A minibinder for TsaB, swap by swap

The target was TsaB, the type 1 dimerization subunit of the tRNA (adenosine(37)-N6)-threonylcarbamoyltransferase complex.

Target sequence: MRVLALDTSTSAVQAALVDLDDDELFLTAFRREVNARGHVERLAPFIEGCLADAGRTRADVDAVVSGVGPGPFTGLRVGMVTAAAFADGAGIPVYGVCSLDGIGGNTRGRALAATDARRKEIYWAVYDDGRREGEPQVCRPSELPETRADYAIGEGASKYAGELPMDAETEPVYPDLVKLVELAAPRLLAGAPSERLTPLYLRRPDAQPAAAPPAASA

Starting binder: MSLEEALREGDMTAAARILREIAEELRREGREVPGPLPPEEFAKAETPEELAAVMRRYLESSR

Predicted complex (target, then binder):
Amino acid sequence: MRVLALDTSTSAVQAALVDLDDDELFLTAFRREVNARGHVERLAPFIEGCLADAGRTRADVDAVVSGVGPGPFTGLRVGMVTAAAFADGAGIPVYGVCSLDGIGGNTRGRALAATDARRKEIYWAVYDDGRREGEPQVCRPSELPETRADYAIGEGASKYAGELPMDAETEPVYPDLVKLVELAAPRLLAGAPSERLTPLYLRRPDAQPAAAPPAASA
Amino acid sequence: MSLEEALREGDMTAAARILREIAEELRREGREVPGPLPPEEFAKAETPEELAAVMRRYLESSR
Repeated sequence: MRVLALDTSTSAVQAALVDLDDDELFLTAFRREVNARGHVERLAPFIEGCLADAGRTRADVDAVVSGVGPGPFTGLRVGMVTAAAFADGAGIPVYGVCSLDGIGGNTRGRALAATDARRKEIYWAVYDDGRREGEPQVCRPSELPETRADYAIGEGASKYAGELPMDAETEPVYPDLVKLVELAAPRLLAGAPSERLTPLYLRRPDAQPAAAPPAASA
Repeated sequence: MSLEEALREGDMTAAARILREIAEELRREGREVPGPLPPEEFAKAETPEELAAVMRRYLESSR
């Protein structure tokens, strides 16, 4: 099946076409532009560009996978509305995936995945061999609780490398759209009902780390 | 449900459907529905109400 994947939760505006054949994933087209202001107007041309690059039309797409954040208010929502509008217009399902899982989900060991929440804050979660522990959080780098993460990754880790208590890796920086499709693959293969896309709700850390269900269906 | 309400509730699927219904209504009135949304107006929106207003103005304008 052919999957359109997109994420606008970071300064990277990203679209991809991914073929899912049984359990195998094939990236067939990809467009990304990085901008400090997050120019989400690029998303619609990127979708058309991916279709053209793959020799496909909108009618060839079987499903949509969208990053649902966390991310800045407007950029995230324009991306999610674009995903939902594409799916509705084509009569195909759409599925939401936590955007941080596209960064932390491909890692080994114990990693902090962080993105830029603006105003000197990060969105973050800890990943243990690619599995997220709890719900994404938001805080200042200086207010990061004890995580026992051995290294940090993502746009927020790069931006605040000198302020985090662990070493920052140079990559990954942005969500991997193939990973987002992989995380949605059980729903895609089962023909699950199209989802109501809702941005991930964030909680600020308190004195105790929260252990909450993954927000992939929110 | 209004567009503002859908955006406030975080229901992006409902927001997308409402936008499509607005576009269909404009087409029935013989009005041209514009293409991709302009970047400057979106960059300024920071609330559900502001974002809804930008989306409506964009759909209702000729491009």

All structures and changes in binding described here were predicted computationally rather than measured.

In the first round, with Gly10Phe, Asp11Glu, Met12Phe and Phe42Trp installed, the design was predicted to be an inferior binder. In the starting binder, Met12 on helix 2 lay against the target's Arg77, Met80, Val81, Leu197 and Pro199. In the preceding loop, the Gly10 backbone hydrogen-bonded to target Thr198 and Asp11 formed a salt bridge with target Arg196, while Phe42 on helix 3 rested on target Val78. Every swap added bulk, so crowding was a plausible cause, but the variant could not be placed reliably. The starting design remained the current lead.

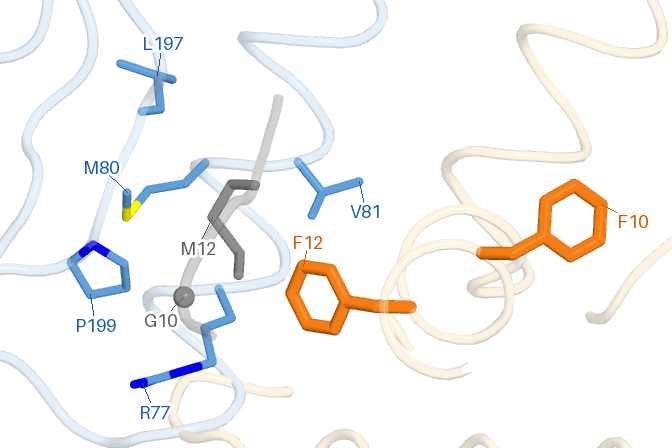
Binder swaps Met12Phe and Gly10Phe are overlaid on the earlier pose, with old side chains gray, new ones orange, and target Arg77, Met80, Val81, Leu197 and Pro199 blue. The close-ups each come from a single predicted structure, whose polar contacts are dashed; the text counts only contacts that most of the models share.

Once the binder acquired Pro39Tyr and Glu46Gly, the modelled complex was less stable. Both were loop positions: Pro39 had leaned on target Glu41, and Glu46 had only grazed target Phe73 and Thr74. No dependable binding geometry emerged. Removing a proline and adding a glycine may have loosened the loops, and the pair was dropped.

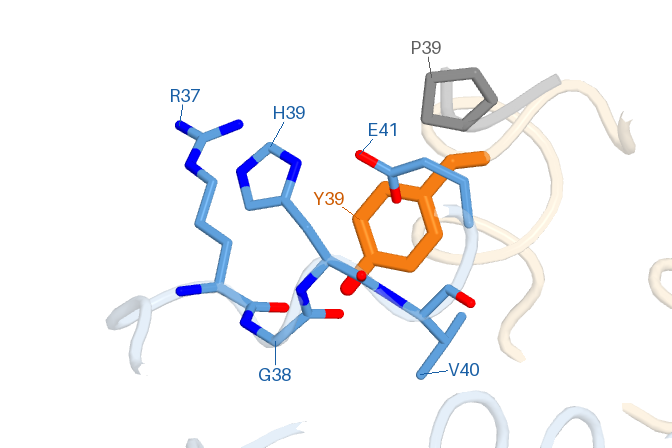
Binder swap Pro39Tyr is superimposed on the earlier pose beside target Arg37 through Glu41.

Ala16Pro and Leu51Ala were evaluated next, and the predicted effect on binding was unfavorable. Ala16, on binder helix 2, had fitted against target Ala84 and Ala85, and Leu51, on helix 4, against target Phe73 and Arg77. The variant's position was uncertain, but proline tends to disrupt a helix and alanine lacks leucine's reach, so either could have been responsible. Neither was kept.

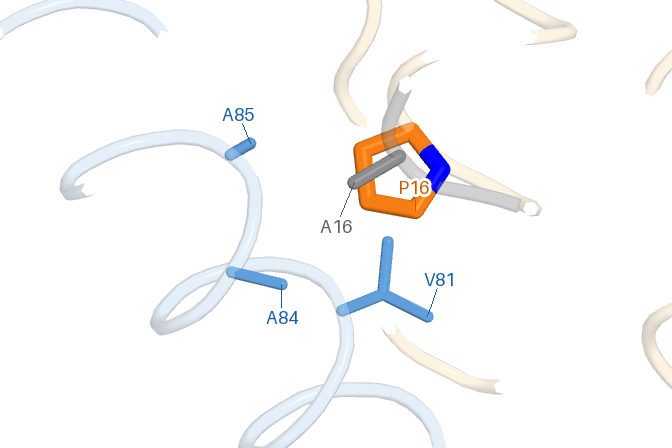
Binder swap Ala16Pro is shown with target Val81, Ala84 and Ala85.

The Ala16Leu and Leu51Lys variant was computed to be a weaker binder than the current lead, and was set aside with its contacts unresolved. Leucine may have been too large for the space beside target Ala84 and Ala85, while lysine would have brought a positive charge toward target Arg77. Because the same positions again changed together, their effects could not be separated.

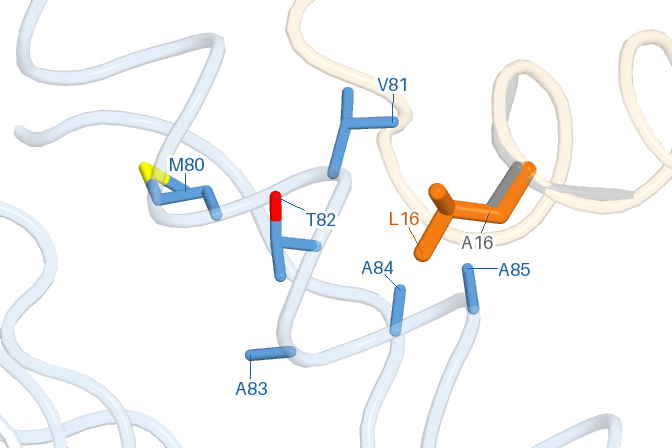
Binder swap Ala16Leu is laid onto the earlier pose next to target Met80 through Ala85.

With Gly35Pro, Pro36Trp, Pro39Ser and Glu40Pro, the predicted interaction gained a great deal of strength over the current lead. In the binder's loop, Pro36 had made no lasting contact, whereas Trp36 lay against target Val81 and Thr82 and hydrogen-bonded to the latter. Pro40, on helix 3, picked up packing against target Glu41, which Ser39 now only brushed. Pro35, like the glycine before it, had no consistent partner. Elsewhere, binder Pro38 settled onto target Val78, and binder Leu51 came off target Arg77. The tryptophan's broad ring, covering a largely nonpolar patch, offered an attractive explanation, though no variant isolated it. All four swaps were carried forward.

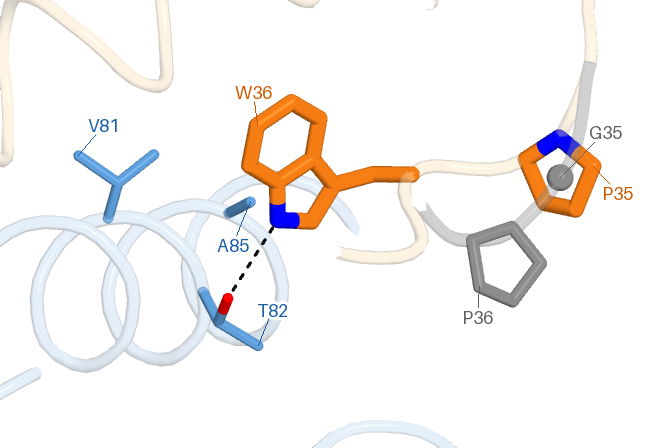
Binder swaps Pro36Trp and Gly35Pro appear with target Val81, Thr82 and Ala85, with the old binder laid onto the new pose.

With Met12Val and Pro40Glu in place, the design was expected to be a far inferior binder, and it was discarded without a trustworthy placement. Valine is shorter than methionine and branches near the backbone, so it probably could not fill the site around target Met80, Val81 and Leu197. Restoring glutamate at binder position 40 also put an acid where proline had met target Glu41, possibly adding repulsion.

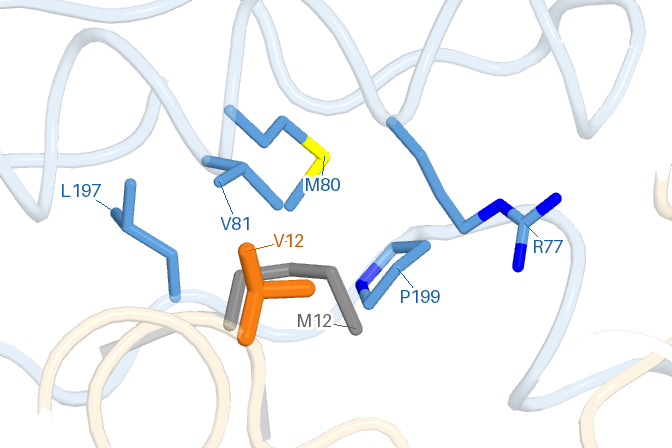
Binder swap Met12Val is shown among target Arg77, Met80, Val81, Leu197 and Pro199.

When the binder took on Ser2Thr and Ala43Ser, the complex was predicted to be more stable. Binder position 2 had no persistent contact before or after. On helix 3, Ala43 had grazed target Thr74, and Ser43 extended that light touch to target Gly38, Val40 and Glu41. Binder Leu51 also gained packing against target Val78. A small hydroxyl group may have suited this partly polar edge, but such faint contacts did not fully explain the gain. Both swaps joined the current lead.

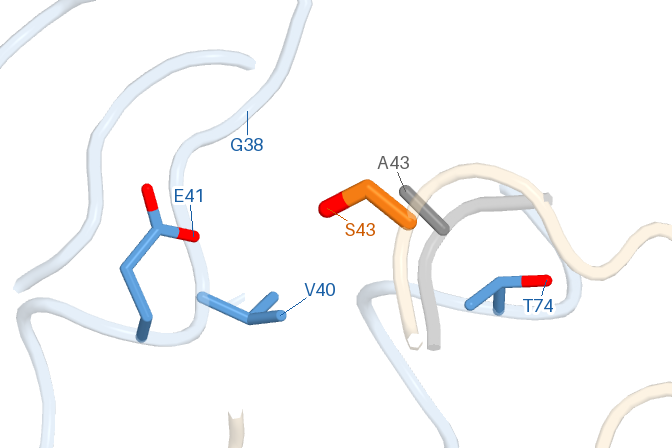
Binder swap Ala43Ser is shown near target Gly38, Val40, Glu41 and Thr74.

The next round tested Ala45Val with Pro48Gln, and the computed effect on binding was strongly unfavorable. The backbone of Ala45, in a binder loop, had hydrogen-bonded to target Thr74, and Pro48 on helix 4 had sat against target Phe73 and Pro205. The new contacts could not be established. A branched valine might have shifted the loop, and glutamine gave up the proline ring, a good partner for an aromatic face. The current lead stood.

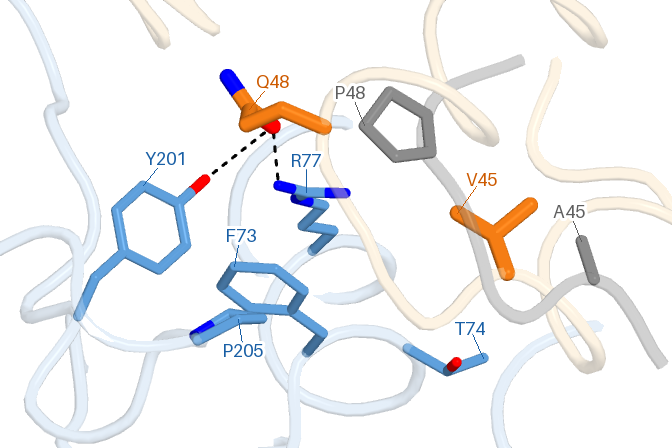
Binder swaps Pro48Gln and Ala45Val are drawn with target Phe73, Thr74, Arg77, Tyr201 and Pro205.

The Leu7Met and Ser62Gly variant was modelled as a stronger binder than the current lead. On binder helix 1, Leu7 had skimmed target Arg77 and Val81, and Met7 skimmed only Val81. Binder position 62, near the C terminus, engaged the target in neither form. Binder Leu51 shifted from target Val78 back to Arg77. These small rearrangements gave no clear reason for the improvement. Both swaps were retained.

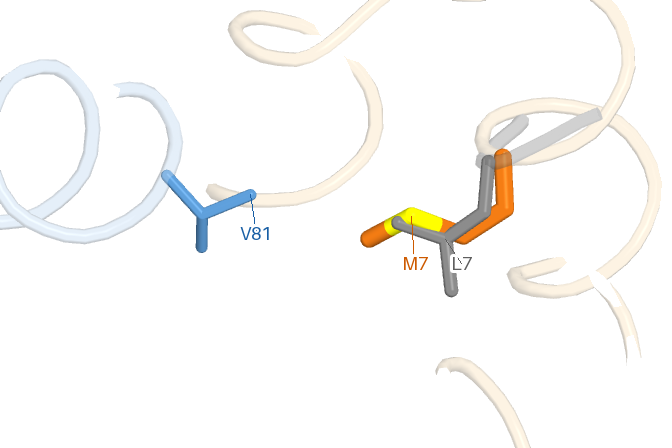
Binder swap Leu7Met is shown beside target Val81.

With Met7Phe, Glu9Met, Asp11Asn and Thr13Ile, the predicted interaction lost much of its strength against the current lead. Binder Met7 and Glu9 had been marginal, just reaching target Val81 and Arg196, respectively. Binder Asp11, however, had paired with Arg196, and Thr13 on helix 2 had hydrogen-bonded to the target backbone at Glu195 and Leu197. Asparagine lacks the charge and isoleucine the hydroxyl, which made those swaps the likelier causes, although no reliable structure was available to check. The set was rejected.

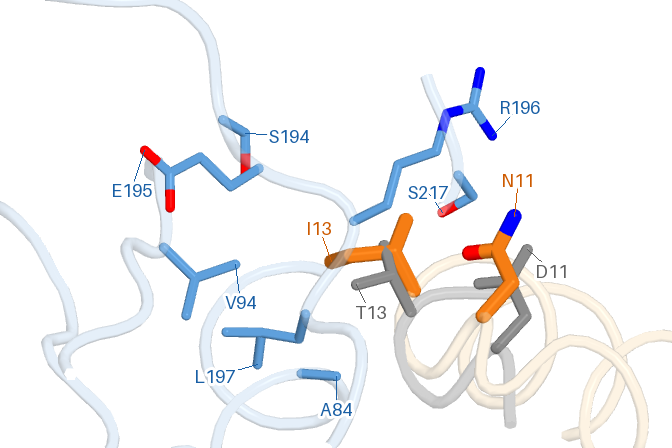
Binder swaps Thr13Ile and Asp11Asn appear with target residues including Glu195, Arg196 and Leu197.

Carrying Asp11Ala and Leu51Val, the design was predicted to be a much poorer binder. Alanine could not keep the salt bridge to target Arg196, and valine shortened the helix 4 side chain that had rested on target Arg77. The variant's orientation was unclear, but it may have loosened separate parts of the interface at once. It went no further.

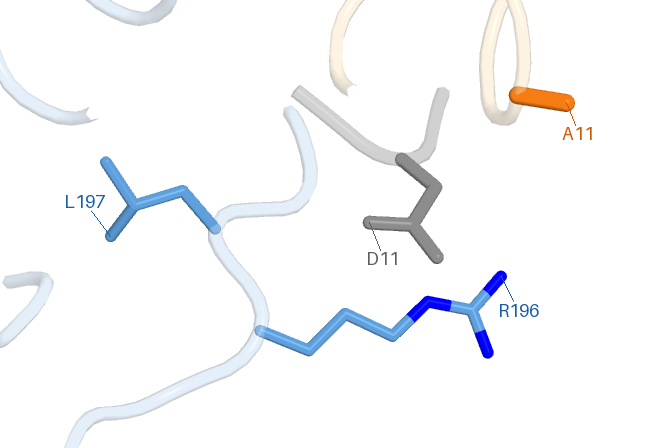
Binder swap Asp11Ala is overlaid on the earlier pose by target Arg196 and Leu197.

After the binder acquired Phe42Gln and Ala45Thr, the computed complex was far less stable, with no well-defined arrangement. Glutamine replaced the ring that had covered target Val78 with a polar group, probably a poor match for that surface. Threonine, like valine earlier, put a branched side chain on the loop residue whose backbone had bonded to target Thr74. Neither swap was adopted.

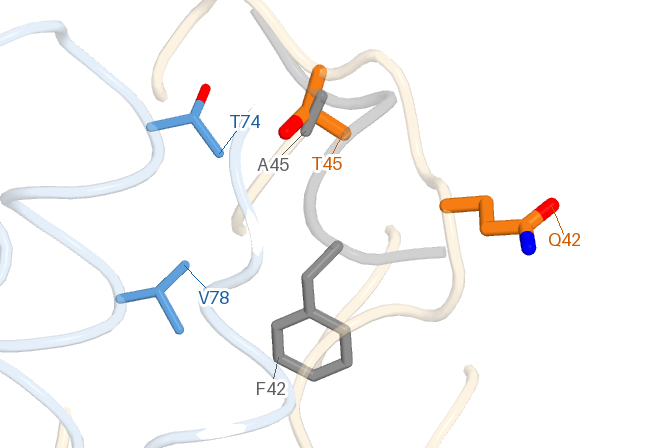
Binder swaps Phe42Gln and Ala45Thr are superimposed on the earlier pose with target Thr74 and Val78.

Ser39Pro and Pro48Glu were assessed together, and the prediction for binding was strongly unfavorable. Binder Glu48 still lay against target Phe73 and added a salt bridge to target Arg77, while binder Leu37 gained packing with target Ala44. But Pro39 lost serine's light contact with target Glu41, and binder Pro38 and Met55 lost their packing against target Val78 and Val81, respectively. The new charge pair apparently did not make up for uncovering those valines, and the current lead was kept.

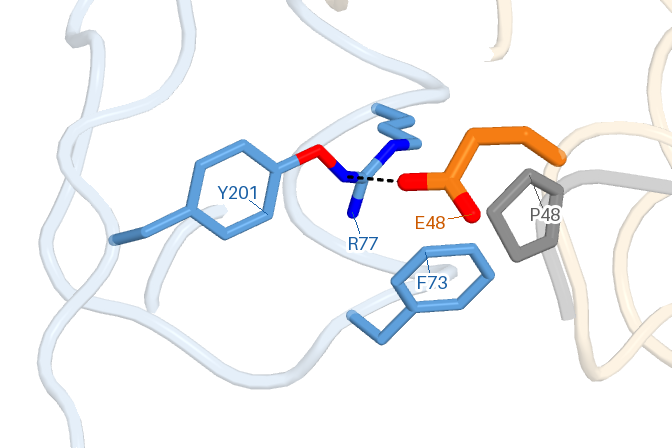
Binder swap Pro48Glu is shown with target Phe73, Arg77 and Tyr201.

The Arg20Phe and Glu46Trp variant was expected to bind far more weakly than the current lead. Arg20, on binder helix 2, had formed a salt bridge with target Asp88, which phenylalanine could not replace. Tryptophan added a large ring to a loop position that had only brushed target Phe73 and Thr74. With the placement in doubt, lost charge pairing and crowding both remained possible, and the swaps were left behind.

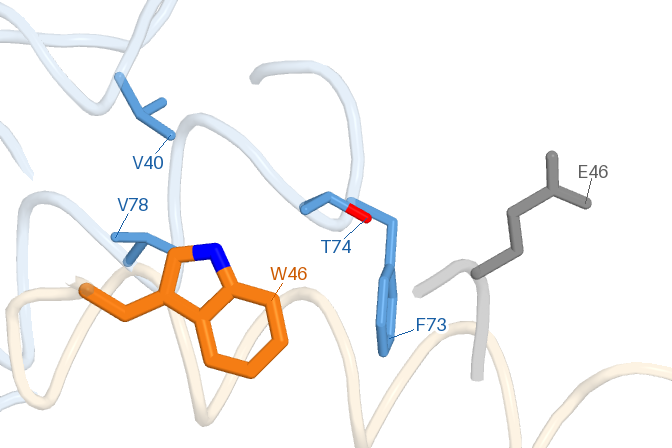
Binder swap Glu46Trp is laid onto the earlier pose near target Val40, Phe73, Thr74 and Val78.

With Asp11Glu and Met12Ile, the modelled interaction lost a great deal of strength against the current lead. Both swaps preserved chemical character, yet no convincing bound arrangement emerged. The longer glutamate may have misaligned the salt bridge to target Arg196, and branched isoleucine may have fitted poorly where flexible methionine had lain among target Arg77, Met80, Val81 and Leu197. Neither was carried forward.

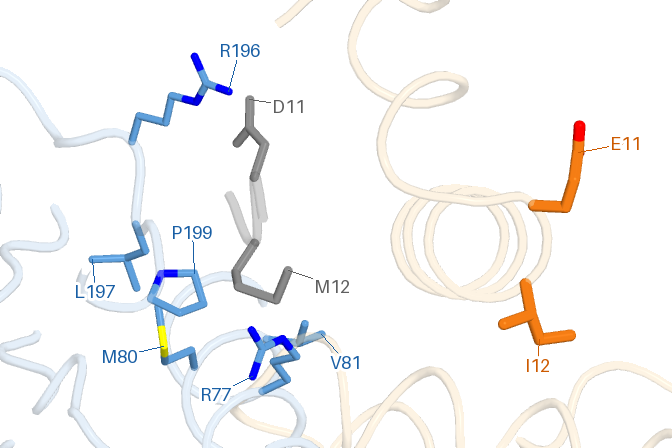
Binder swaps Met12Ile and Asp11Glu are overlaid on the earlier pose with target Arg77, Met80, Val81, Arg196, Leu197 and Pro199.

The best design overall came from the ninth round and carried Ser2Thr, Leu7Met, Gly35Pro, Pro36Trp, Pro39Ser, Glu40Pro, Ala43Ser and Ser62Gly. It was predicted to bind far better than the starting design, and its interface was modelled with confidence.

Final binder: MTLEEAMREGDMTAAARILREIAEELRREGREVPPWLPSPEFSKAETPEELAAVMRRYLESGR

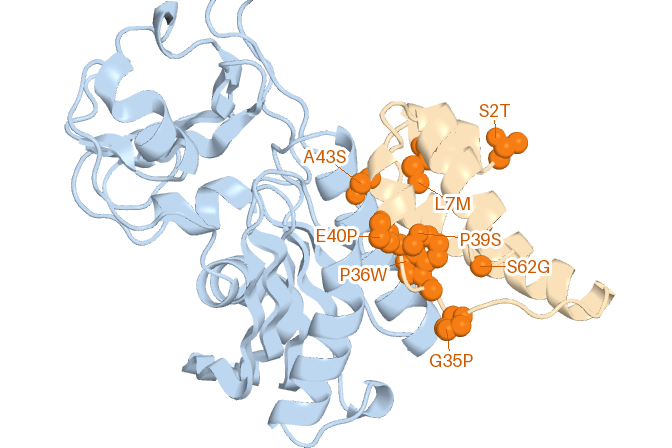
The whole final complex is shown with the target pale blue, the binder pale orange, and side chains that differ from the start as orange spheres.

The predictions favored a binder that covered the target's helical surface from Phe73 to Ala85 with mostly nonpolar side chains. On the binder, that meant flexible Met12 against target Met80, Val81 and Leu197, small Ala16 against target Ala84 and Ala85, and aromatic Trp36 over target Val81 and Thr82. Binder Pro38, Phe42 and Met55 gathered around target Val78, while binder Pro40, Pro48 and Leu51 met target Glu41, Phe73 and Arg77, respectively. The favored polar anchors were an aspartate at binder position 11 for target Arg196, an arginine at 20 for target Asp88, and a threonine at 13 for the target backbone. Binder Gly10 and Ala45 added backbone hydrogen bonds to target Thr198 and Thr74.

The predictions disfavored variants that removed those anchors, put branched or aromatic residues at binder position 12, replaced the alanines at 16 or 45, shortened Leu51, or made positions 42, 48 or 51 polar. Since swaps always came in groups, each preference remained an inference. Every predicted gain left the binder's anchors and Met12 unchanged, and the largest came with new packing from the loop before helix 3.